Client: The target is replication factor A protein 3 from Ascomycota: MDKPTPRINVSLCEQFVDQTVRMIVKVKKLKGDTALVDSCGLIEVHLNRDSNFIEGNAFEIIGKINPDLSVNVLTAINFGKDIDFEAVNLVVQVSHKYHELFY

The starting nanobody is: ELQLVESGGGLVQAGGSLTVSCAASGDISSIKAMGWSRQAPGKERELVAEITSLGFTLYADTVKGRFTISRDNAKNTLYLQMNSLKPEDTAMYYCAAKLIGEGPPAFSHWGQGTQVTVSG

This is the structural model for those sequences.
């Protein structure tokens, strides 16, 4: 049985170093193959050729957390500008609370 | 232990320029971002500029186009070049750092401050 990729935000990144995670982020700034994104905090990401980040848009990324707490992006899906980040954060918090309680 | 020491403050005429510096020493390997905040008398402390480990810069709207943040990694020194200074820029300027491993990213380490006074 495959384990689902955990959905986190920036507040949880330190607990998931060297793991592949799922994050919904808002793109704040782009610079070459890097970006500054926001997911309950600012975090720096390394993009791949296919990421196609758009400043101001929300993206779902799947990526690996580096020891310096940057993220190497593996895949990215554009979710546009109309994402409720408060709802996303609540889902993240609830999903990790129930995981800890049952496992 | 991380130490931050500001210098370069002083009195300058309106329209003039000044550079303030912040030397970082001690446990600098954990620094995720550095920045400058300022506090004028009777006002709350406000973020002026921030620079991240990958070199992203962020500026308060009140200083965009006039101030430039930079970092010399060989000297572990943060700079704030302030041009076209106004009396409203008069404040105590604080160097600050965000560290890896300190929970939600907030500035957690601060210098003692350096006074910048702009005469108009």
């Amino acid at each position: 049985m495959d384990k689902p990729t955990p959905r986190i935000n920036v507040s949880l990144c330190e607990q998931f170093v060297d793991q592949t995670v799922r994050m919904i982020v808002k793109v704040k700034k782009l610079k070459g193959d890097t970006a500054l994104v926001d997911s309950c905090g600012l975090i720096e990401v390394h993009l791949n050729r296919d990421s196609n980040f758009i400043e101001g848009n929300a993206f779902e990324i799947i990526g690996k957390i580096n020891p310096d707490l940057s993220v190497n992006v593996l895949t990215a899906i554009n979710f546009g500008k109309d994402i409720d980040f408060e709802a996303v954060n609540l889902v993240v918090q609830v999903s990790h609370k129930y995981h800890e309680l049952f496992y | 232990e991380l130490q931050l020491v500001e210098s370069g403050g002083g009195l300058v005429q309106a329209g003039g320029s000044l550079t303030v510096s912040c030397a970082a020493s001690g446990d600098i390997s954990s620094i995720k971002a550095m920045g400058w905040s300022r506090q004028a008398p009777g006002k709350e402390r406000e973020l002026v500029a921030e620079i991240t480990s990958l070199g992203f810069t962020l500026y308060a709207d009140t200083v965009k186009g006039r101030f430039t943040i930079s970092r010399d990694n060989a000297k572990n020194t943060l700079y704030l070049q302030m041009n076209s200074l106004k009396p409203e820029d008069t404040a105590m300027y604080y160097c600050a750092a965000k560290l890896i491993g300190e929970g939600p990213p907030a500035f957690s380490h601060w210098g003692q401050g350096t006074q910048v006074t702009v005469s108009g």

Consultant: All structures and changes in binding here come from a computational assessment of predicted interfaces, not from measurement.

Client: Numbering sequentially along each chain, what does nanobody leucine 54 to phenylalanine do in CDR2?

Consultant: Predicted binding is weaker. Leu54 rests against target Thr34, Glu44 and His46, while its backbone hydrogen-bonds to Lys31 and Glu44. The mutant cannot be placed reliably, so the cause is unclear. The start remains the baseline.

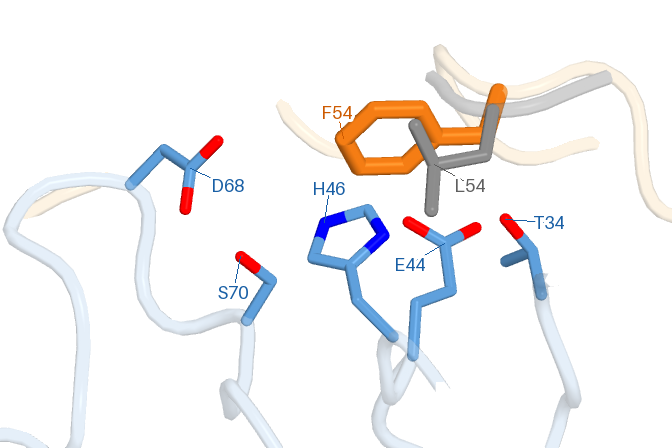
Leucine 54 to phenylalanine, with the old side chain gray, the new one orange, and target residues including Thr34, Glu44 and His46 blue. These views use one predicted model apiece and draw its polar contacts as dashes; the text counts only contacts that most of the models share.

Client: And leucine 99 to valine, in CDR3?

Consultant: This is predicted to improve binding and becomes the baseline. Neither side chain steadily touches the target, but binder Lys32 now meets target Leu69, suggesting an indirect effect through loop positioning.

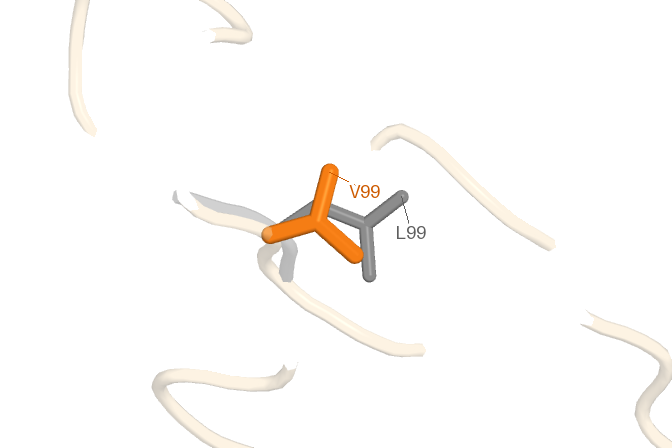
Leucine 99 to valine, with no target residue close enough to draw.

Client: What about phenylalanine 56 to aspartate with glutamate 102 to arginine?

Consultant: Predicted binding is far weaker, with no dependable pose. In CDR2, Phe56 covers target Lys29, Leu30, Lys31, Thr34, Ala35, Leu36 and Glu44, whereas CDR3's Glu102 only grazes target Glu14. Trading a broad ring for a small acid looks costly, though the two effects are not separated.

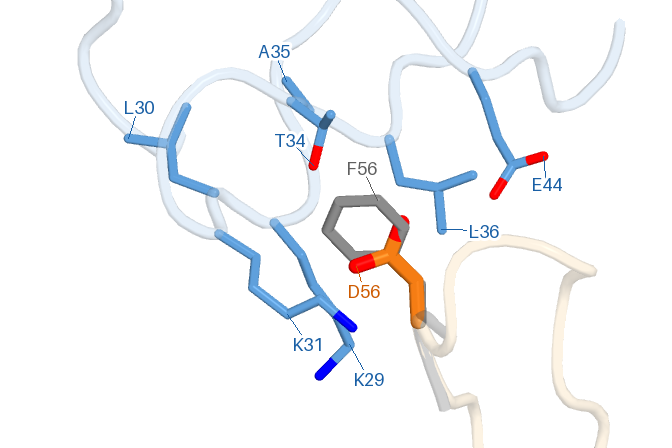
Phenylalanine 56 to aspartate, overlaid on the earlier pose near target Lys29, Leu36 and Glu44.

Client: How does leucine 54 to phenylalanine fare with glycine 103 to arginine?

Consultant: The pair is predicted to impair binding greatly, and its placement is uncertain. Gly103 in CDR3 brushes target Glu14. Arginine might crowd or stiffen that turn, but Phe54 may contribute too.

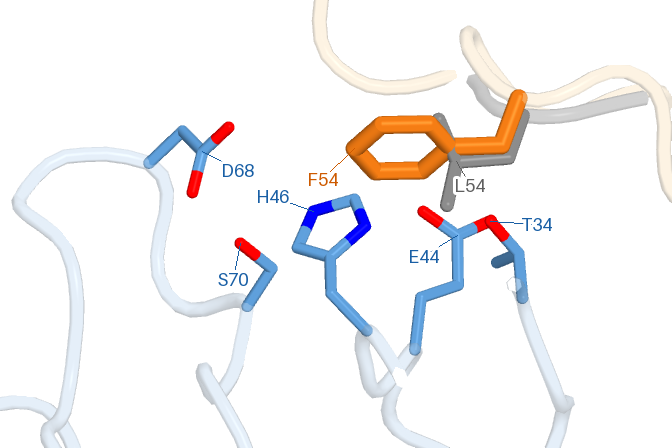
Leucine 54 to phenylalanine beside target Thr34, Glu44 and His46.

Client: Serine 108 to alanine?

Consultant: Predicted binding is essentially unchanged, so the baseline keeps serine. Neither residue makes a lasting target contact from this CDR3 position. Binder Gly103 gains a backbone hydrogen bond to target Glu14, without evident benefit.

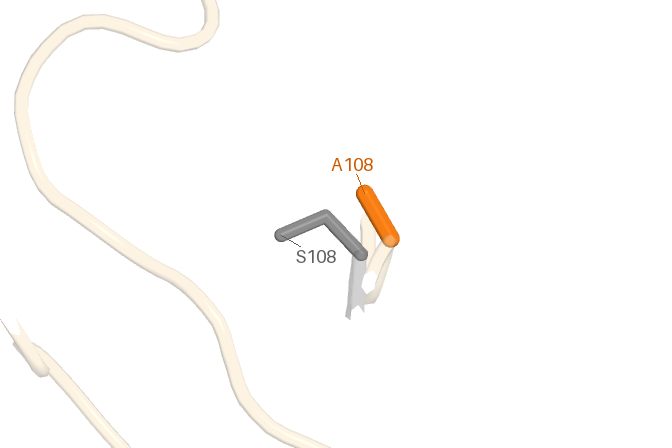
Serine 108 to alanine, with no target residue near enough to show.

Client: What of serine 53 to tyrosine with threonine 57 to serine, both in CDR2?

Consultant: Together they are predicted to impair binding. Position 57 keeps its backbone hydrogen bond to target Lys29. Tyr53 skims target Glu44, as serine does, and also Asp68, so its bulk adds little. These contacts do not explain the loss.

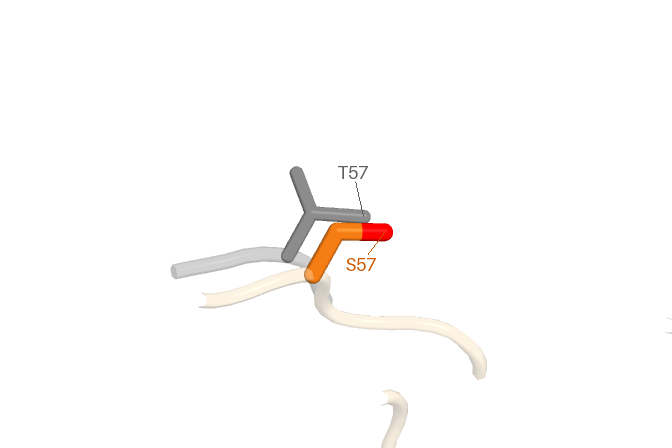
Threonine 57 to serine, with no target residue within drawing range.

Client: And leucine 58 to tyrosine?

Consultant: Predicted binding is much weaker. Leu58 in CDR2 nestles against target Lys29 and Leu36, and the mutant has no trustworthy pose. The longer, polar-tipped ring may not fit where a compact hydrophobic side chain does.

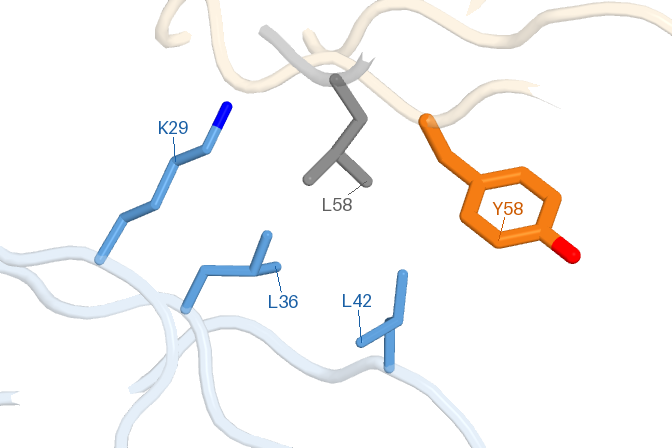
Leucine 58 to tyrosine near target Lys29, Leu36 and Leu42.

Client: What about leucine 54 to phenylalanine with alanine 106 to lysine?

Consultant: Predicted binding is stronger, and both substitutions join the baseline. Phe54 keeps leucine's contacts and also reaches target Ser70. In CDR3, Lys106, like alanine, has no consistent target contact. It is tempting to credit the ring, but both earlier Phe54 mutants fare worse. Its effect may depend on the surrounding sequence, or Lys106 may help indirectly.

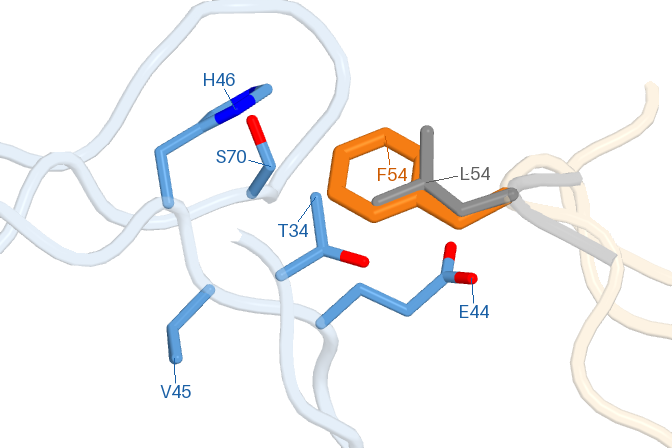
Leucine 54 to phenylalanine among target Thr34, Glu44, His46 and Ser70.

Client: In CDR1, what does lysine 32 to tryptophan do?

Consultant: It is predicted to impair binding severely. Lys32 forms a salt bridge with target Glu44, hydrogen-bonds to the backbone of Asp68 and lies against Leu69. Tryptophan is bulky and cannot form that salt bridge, which may be why no convincing pose emerges.

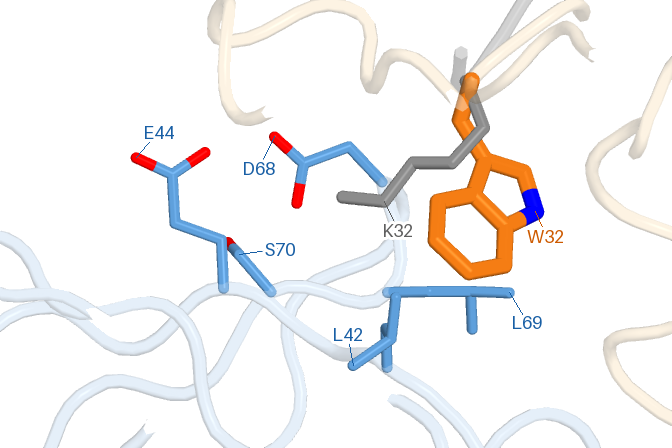
Lysine 32 to tryptophan beside target Glu44, Asp68 and Leu69.

Client: Threonine 52 to asparagine?

Consultant: Predicted binding is far weaker, with the complex poorly defined. Thr52 in CDR2 both touches and hydrogen-bonds to target Glu44. Asparagine can donate hydrogen bonds too, but its amide probably lacks the geometry of threonine's hydroxyl.

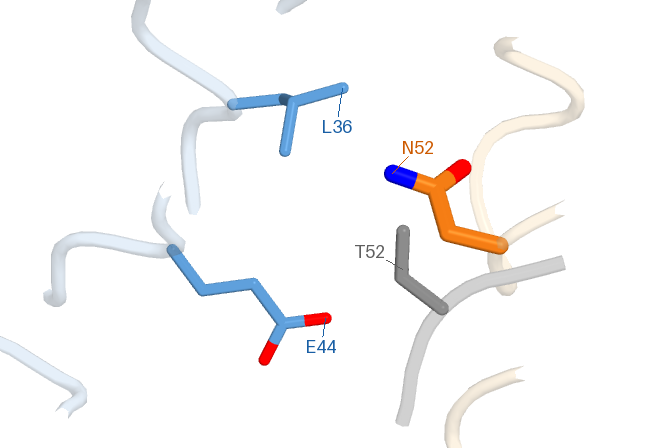
Threonine 52 to asparagine near target Leu36 and Glu44.

Client: How about isoleucine 100 to histidine?

Consultant: This mutant's predicted binding is much weaker. Ile100 in CDR3 leans on target Asp68 and Leu69. A flat, polar ring likely replaces that branched hydrocarbon poorly, though there is no reliable pose to confirm it.

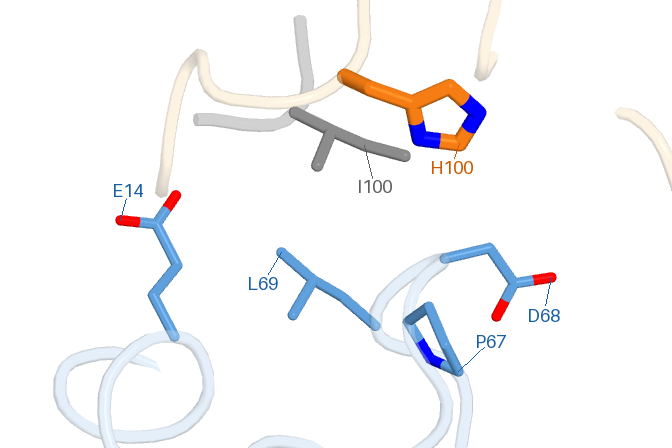
Isoleucine 100 to histidine near target Glu14, Pro67, Asp68 and Leu69.

Client: And serine 53 to threonine with phenylalanine 54 to leucine?

Consultant: That combination is predicted to impair binding. Ser53 hydrogen-bonds to target Glu44 in this baseline, while Thr53 hardly reaches it. Leu54 gives up target Ser70, and binder Lys32 loses its bond to the target's Asp68 backbone. Either substitution could be responsible.

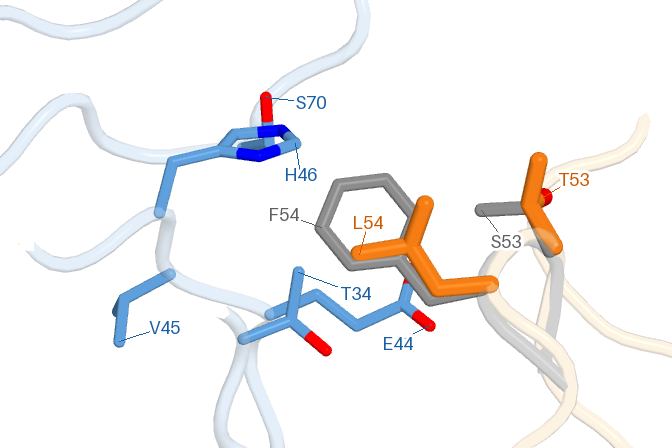
Serine 53 to threonine and phenylalanine 54 to leucine, with target Glu44, His46 and Ser70.

Client: What does proline 105 to glutamate do in CDR3?

Consultant: It is predicted to improve binding and is carried forward. Proline's contact with target Val10 gives way to light touches on Val10, Ser11, Cys40 and Gly41, while binder Pro104 settles against target Glu14 and Leu69. Removing a rigid proline may let the loop seat better.

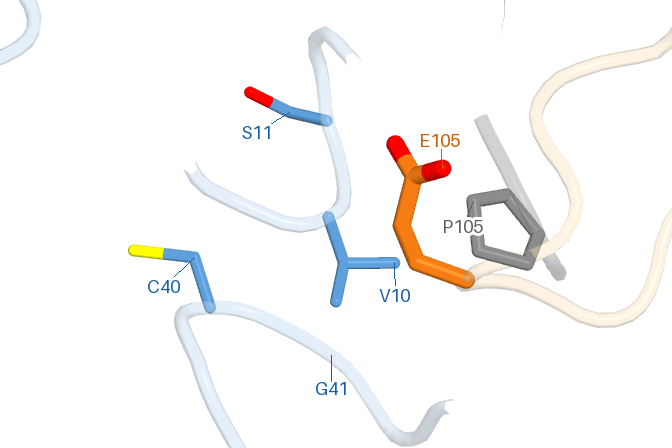
Proline 105 to glutamate near target Val10, Ser11, Cys40 and Gly41.

Client: Lysine 32 to glutamate?

Consultant: Predicted binding is far weaker, without a credible pose. The charge reversal removes the salt bridge partner of target Glu44 and probably repels both it and Asp68.

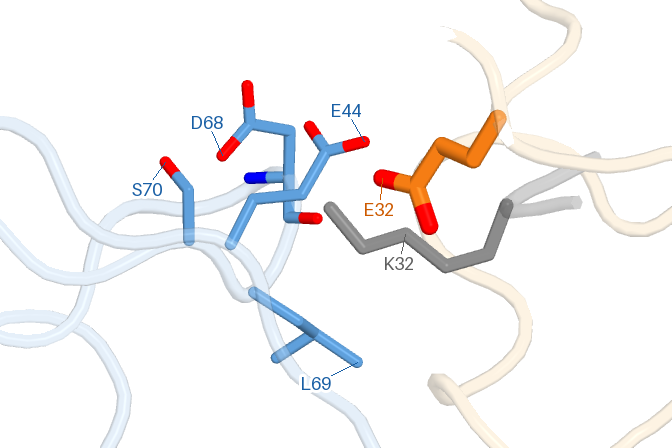
Lysine 32 to glutamate beside target Glu44, Asp68 and Leu69.

Client: And phenylalanine 56 to lysine?

Consultant: This is predicted to impair binding greatly, leaving the placement uncertain. The ring's broad contact includes target Lys29, Lys31 and Leu36. A slender, charged chain probably cannot cover that surface and may repel those lysines.

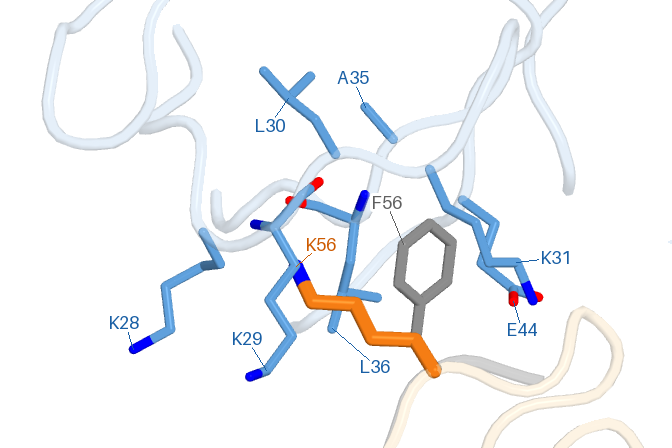
Phenylalanine 56 to lysine, overlaid on the earlier pose near target Lys29, Lys31 and Leu36.

Client: What about glutamate 50 to arginine, in CDR2?

Consultant: Predicted binding is much weaker, and the pose is unresolved. Glu50 only grazes target Leu42, so lost contact hardly explains it. Arginine's length or charge might disturb neighboring binder residues.

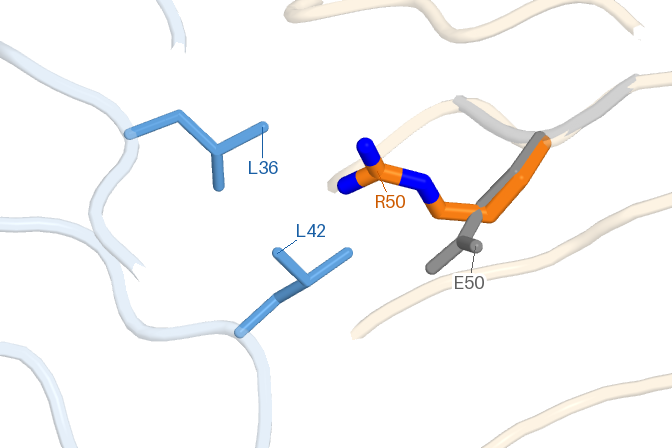
Glutamate 50 to arginine, overlaid on the earlier pose near target Leu36 and Leu42.

Client: Lysine 32 to tyrosine with glutamate 105 to phenylalanine?

Consultant: The pair is predicted to impair binding severely and yields no clear arrangement. Tyrosine cannot keep the salt bridge to target Glu44, consistent with the other Lys32 replacements. Phe105 also adds bulk where glutamate lightly touches target Val10 and Ser11, and its share is unknown.

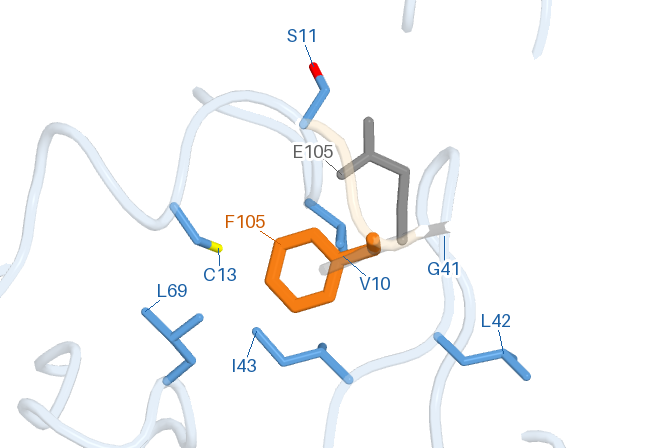
Glutamate 105 to phenylalanine near target Val10, Ser11, Cys13 and Leu69.

Client: How does phenylalanine 54 to isoleucine fare?

Consultant: Predicted binding is far weaker. Ile54 retains only the contacts with target Glu44, losing Thr34, His46, Ser70 and the backbone bond to Lys31. Since leucine keeps most of these, isoleucine's branching next to the backbone may be the problem.

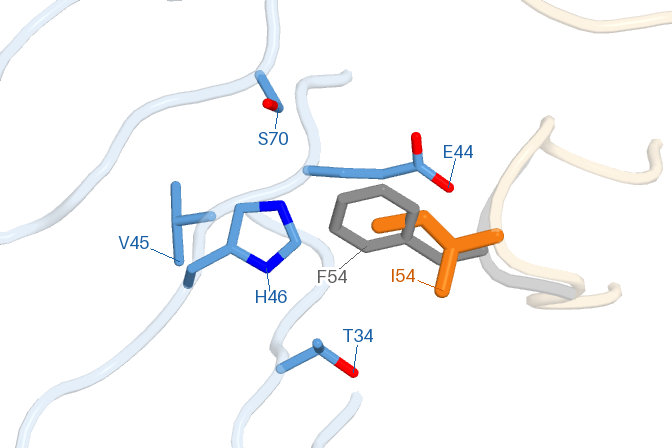
Phenylalanine 54 to isoleucine among target Thr34, Glu44, His46 and Ser70.

Client: And proline 104 to valine?

Consultant: Predicted binding is stronger, making this the baseline. Val104 stays against target Leu69 and now meets Glu14 through a backbone hydrogen bond, plausibly using the amide hydrogen that proline lacks. Nearby in CDR3, Gly103 gains a backbone bond to target Glu14, and Glu105 settles onto target Ser11.

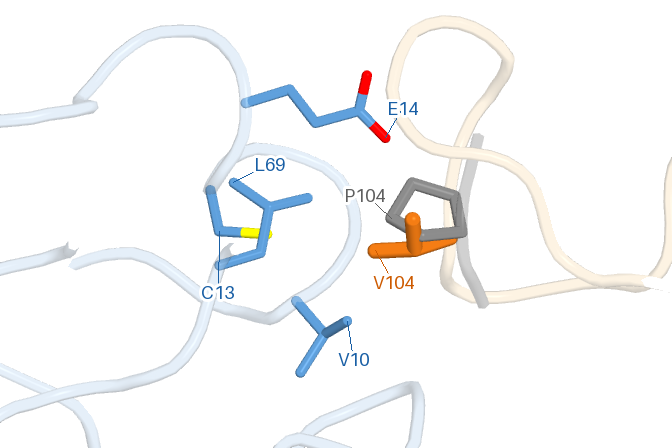
Proline 104 to valine near target Val10, Cys13, Glu14 and Leu69.

Client: Which design is best overall?

Consultant: The one combining leucine 54 to phenylalanine, leucine 99 to valine, proline 104 to valine, proline 105 to glutamate and alanine 106 to lysine. Its predicted binding is far stronger than the start's, and its interface is modelled confidently.

Its sequence is: ELQLVESGGGLVQAGGSLTVSCAASGDISSIKAMGWSRQAPGKERELVAEITSFGFTLYADTVKGRFTISRDNAKNTLYLQMNSLKPEDTAMYYCAAKVIGEGVEKFSHWGQGTQVTVSG

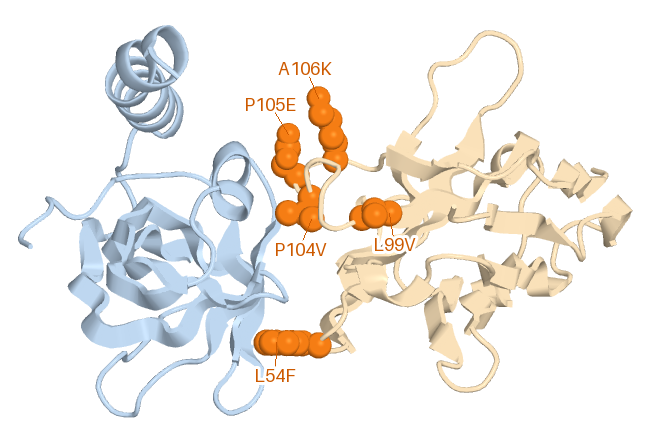
The final complex, with the target pale blue, the binder pale orange and side chains that differ from the start as orange spheres.

Client: What does this target want from a binder?

Consultant: The predictions favor surrounding target Glu44 with a positive Lys32 and the small hydroxyls of Thr52 and Ser53. Beside them, binder Phe56 supplies a broad ring and Leu58 a compact hydrophobic side chain over target Lys29 and Leu36. Binder position 54 takes leucine or, in a suitable background, phenylalanine.

In CDR3, they favor aliphatic Ile100 and Val104 against target Leu69, with the backbone at 101, 103 and 104 free to hydrogen-bond to target Glu14. Valine at 104 and glutamate at 105 are preferred to proline, and valine at 99 to leucine.

They disfavor replacing the binder's Lys32, or putting arginine at 50, asparagine at 52, isoleucine at 54, a charge at 56, tyrosine at 58 or histidine at 100.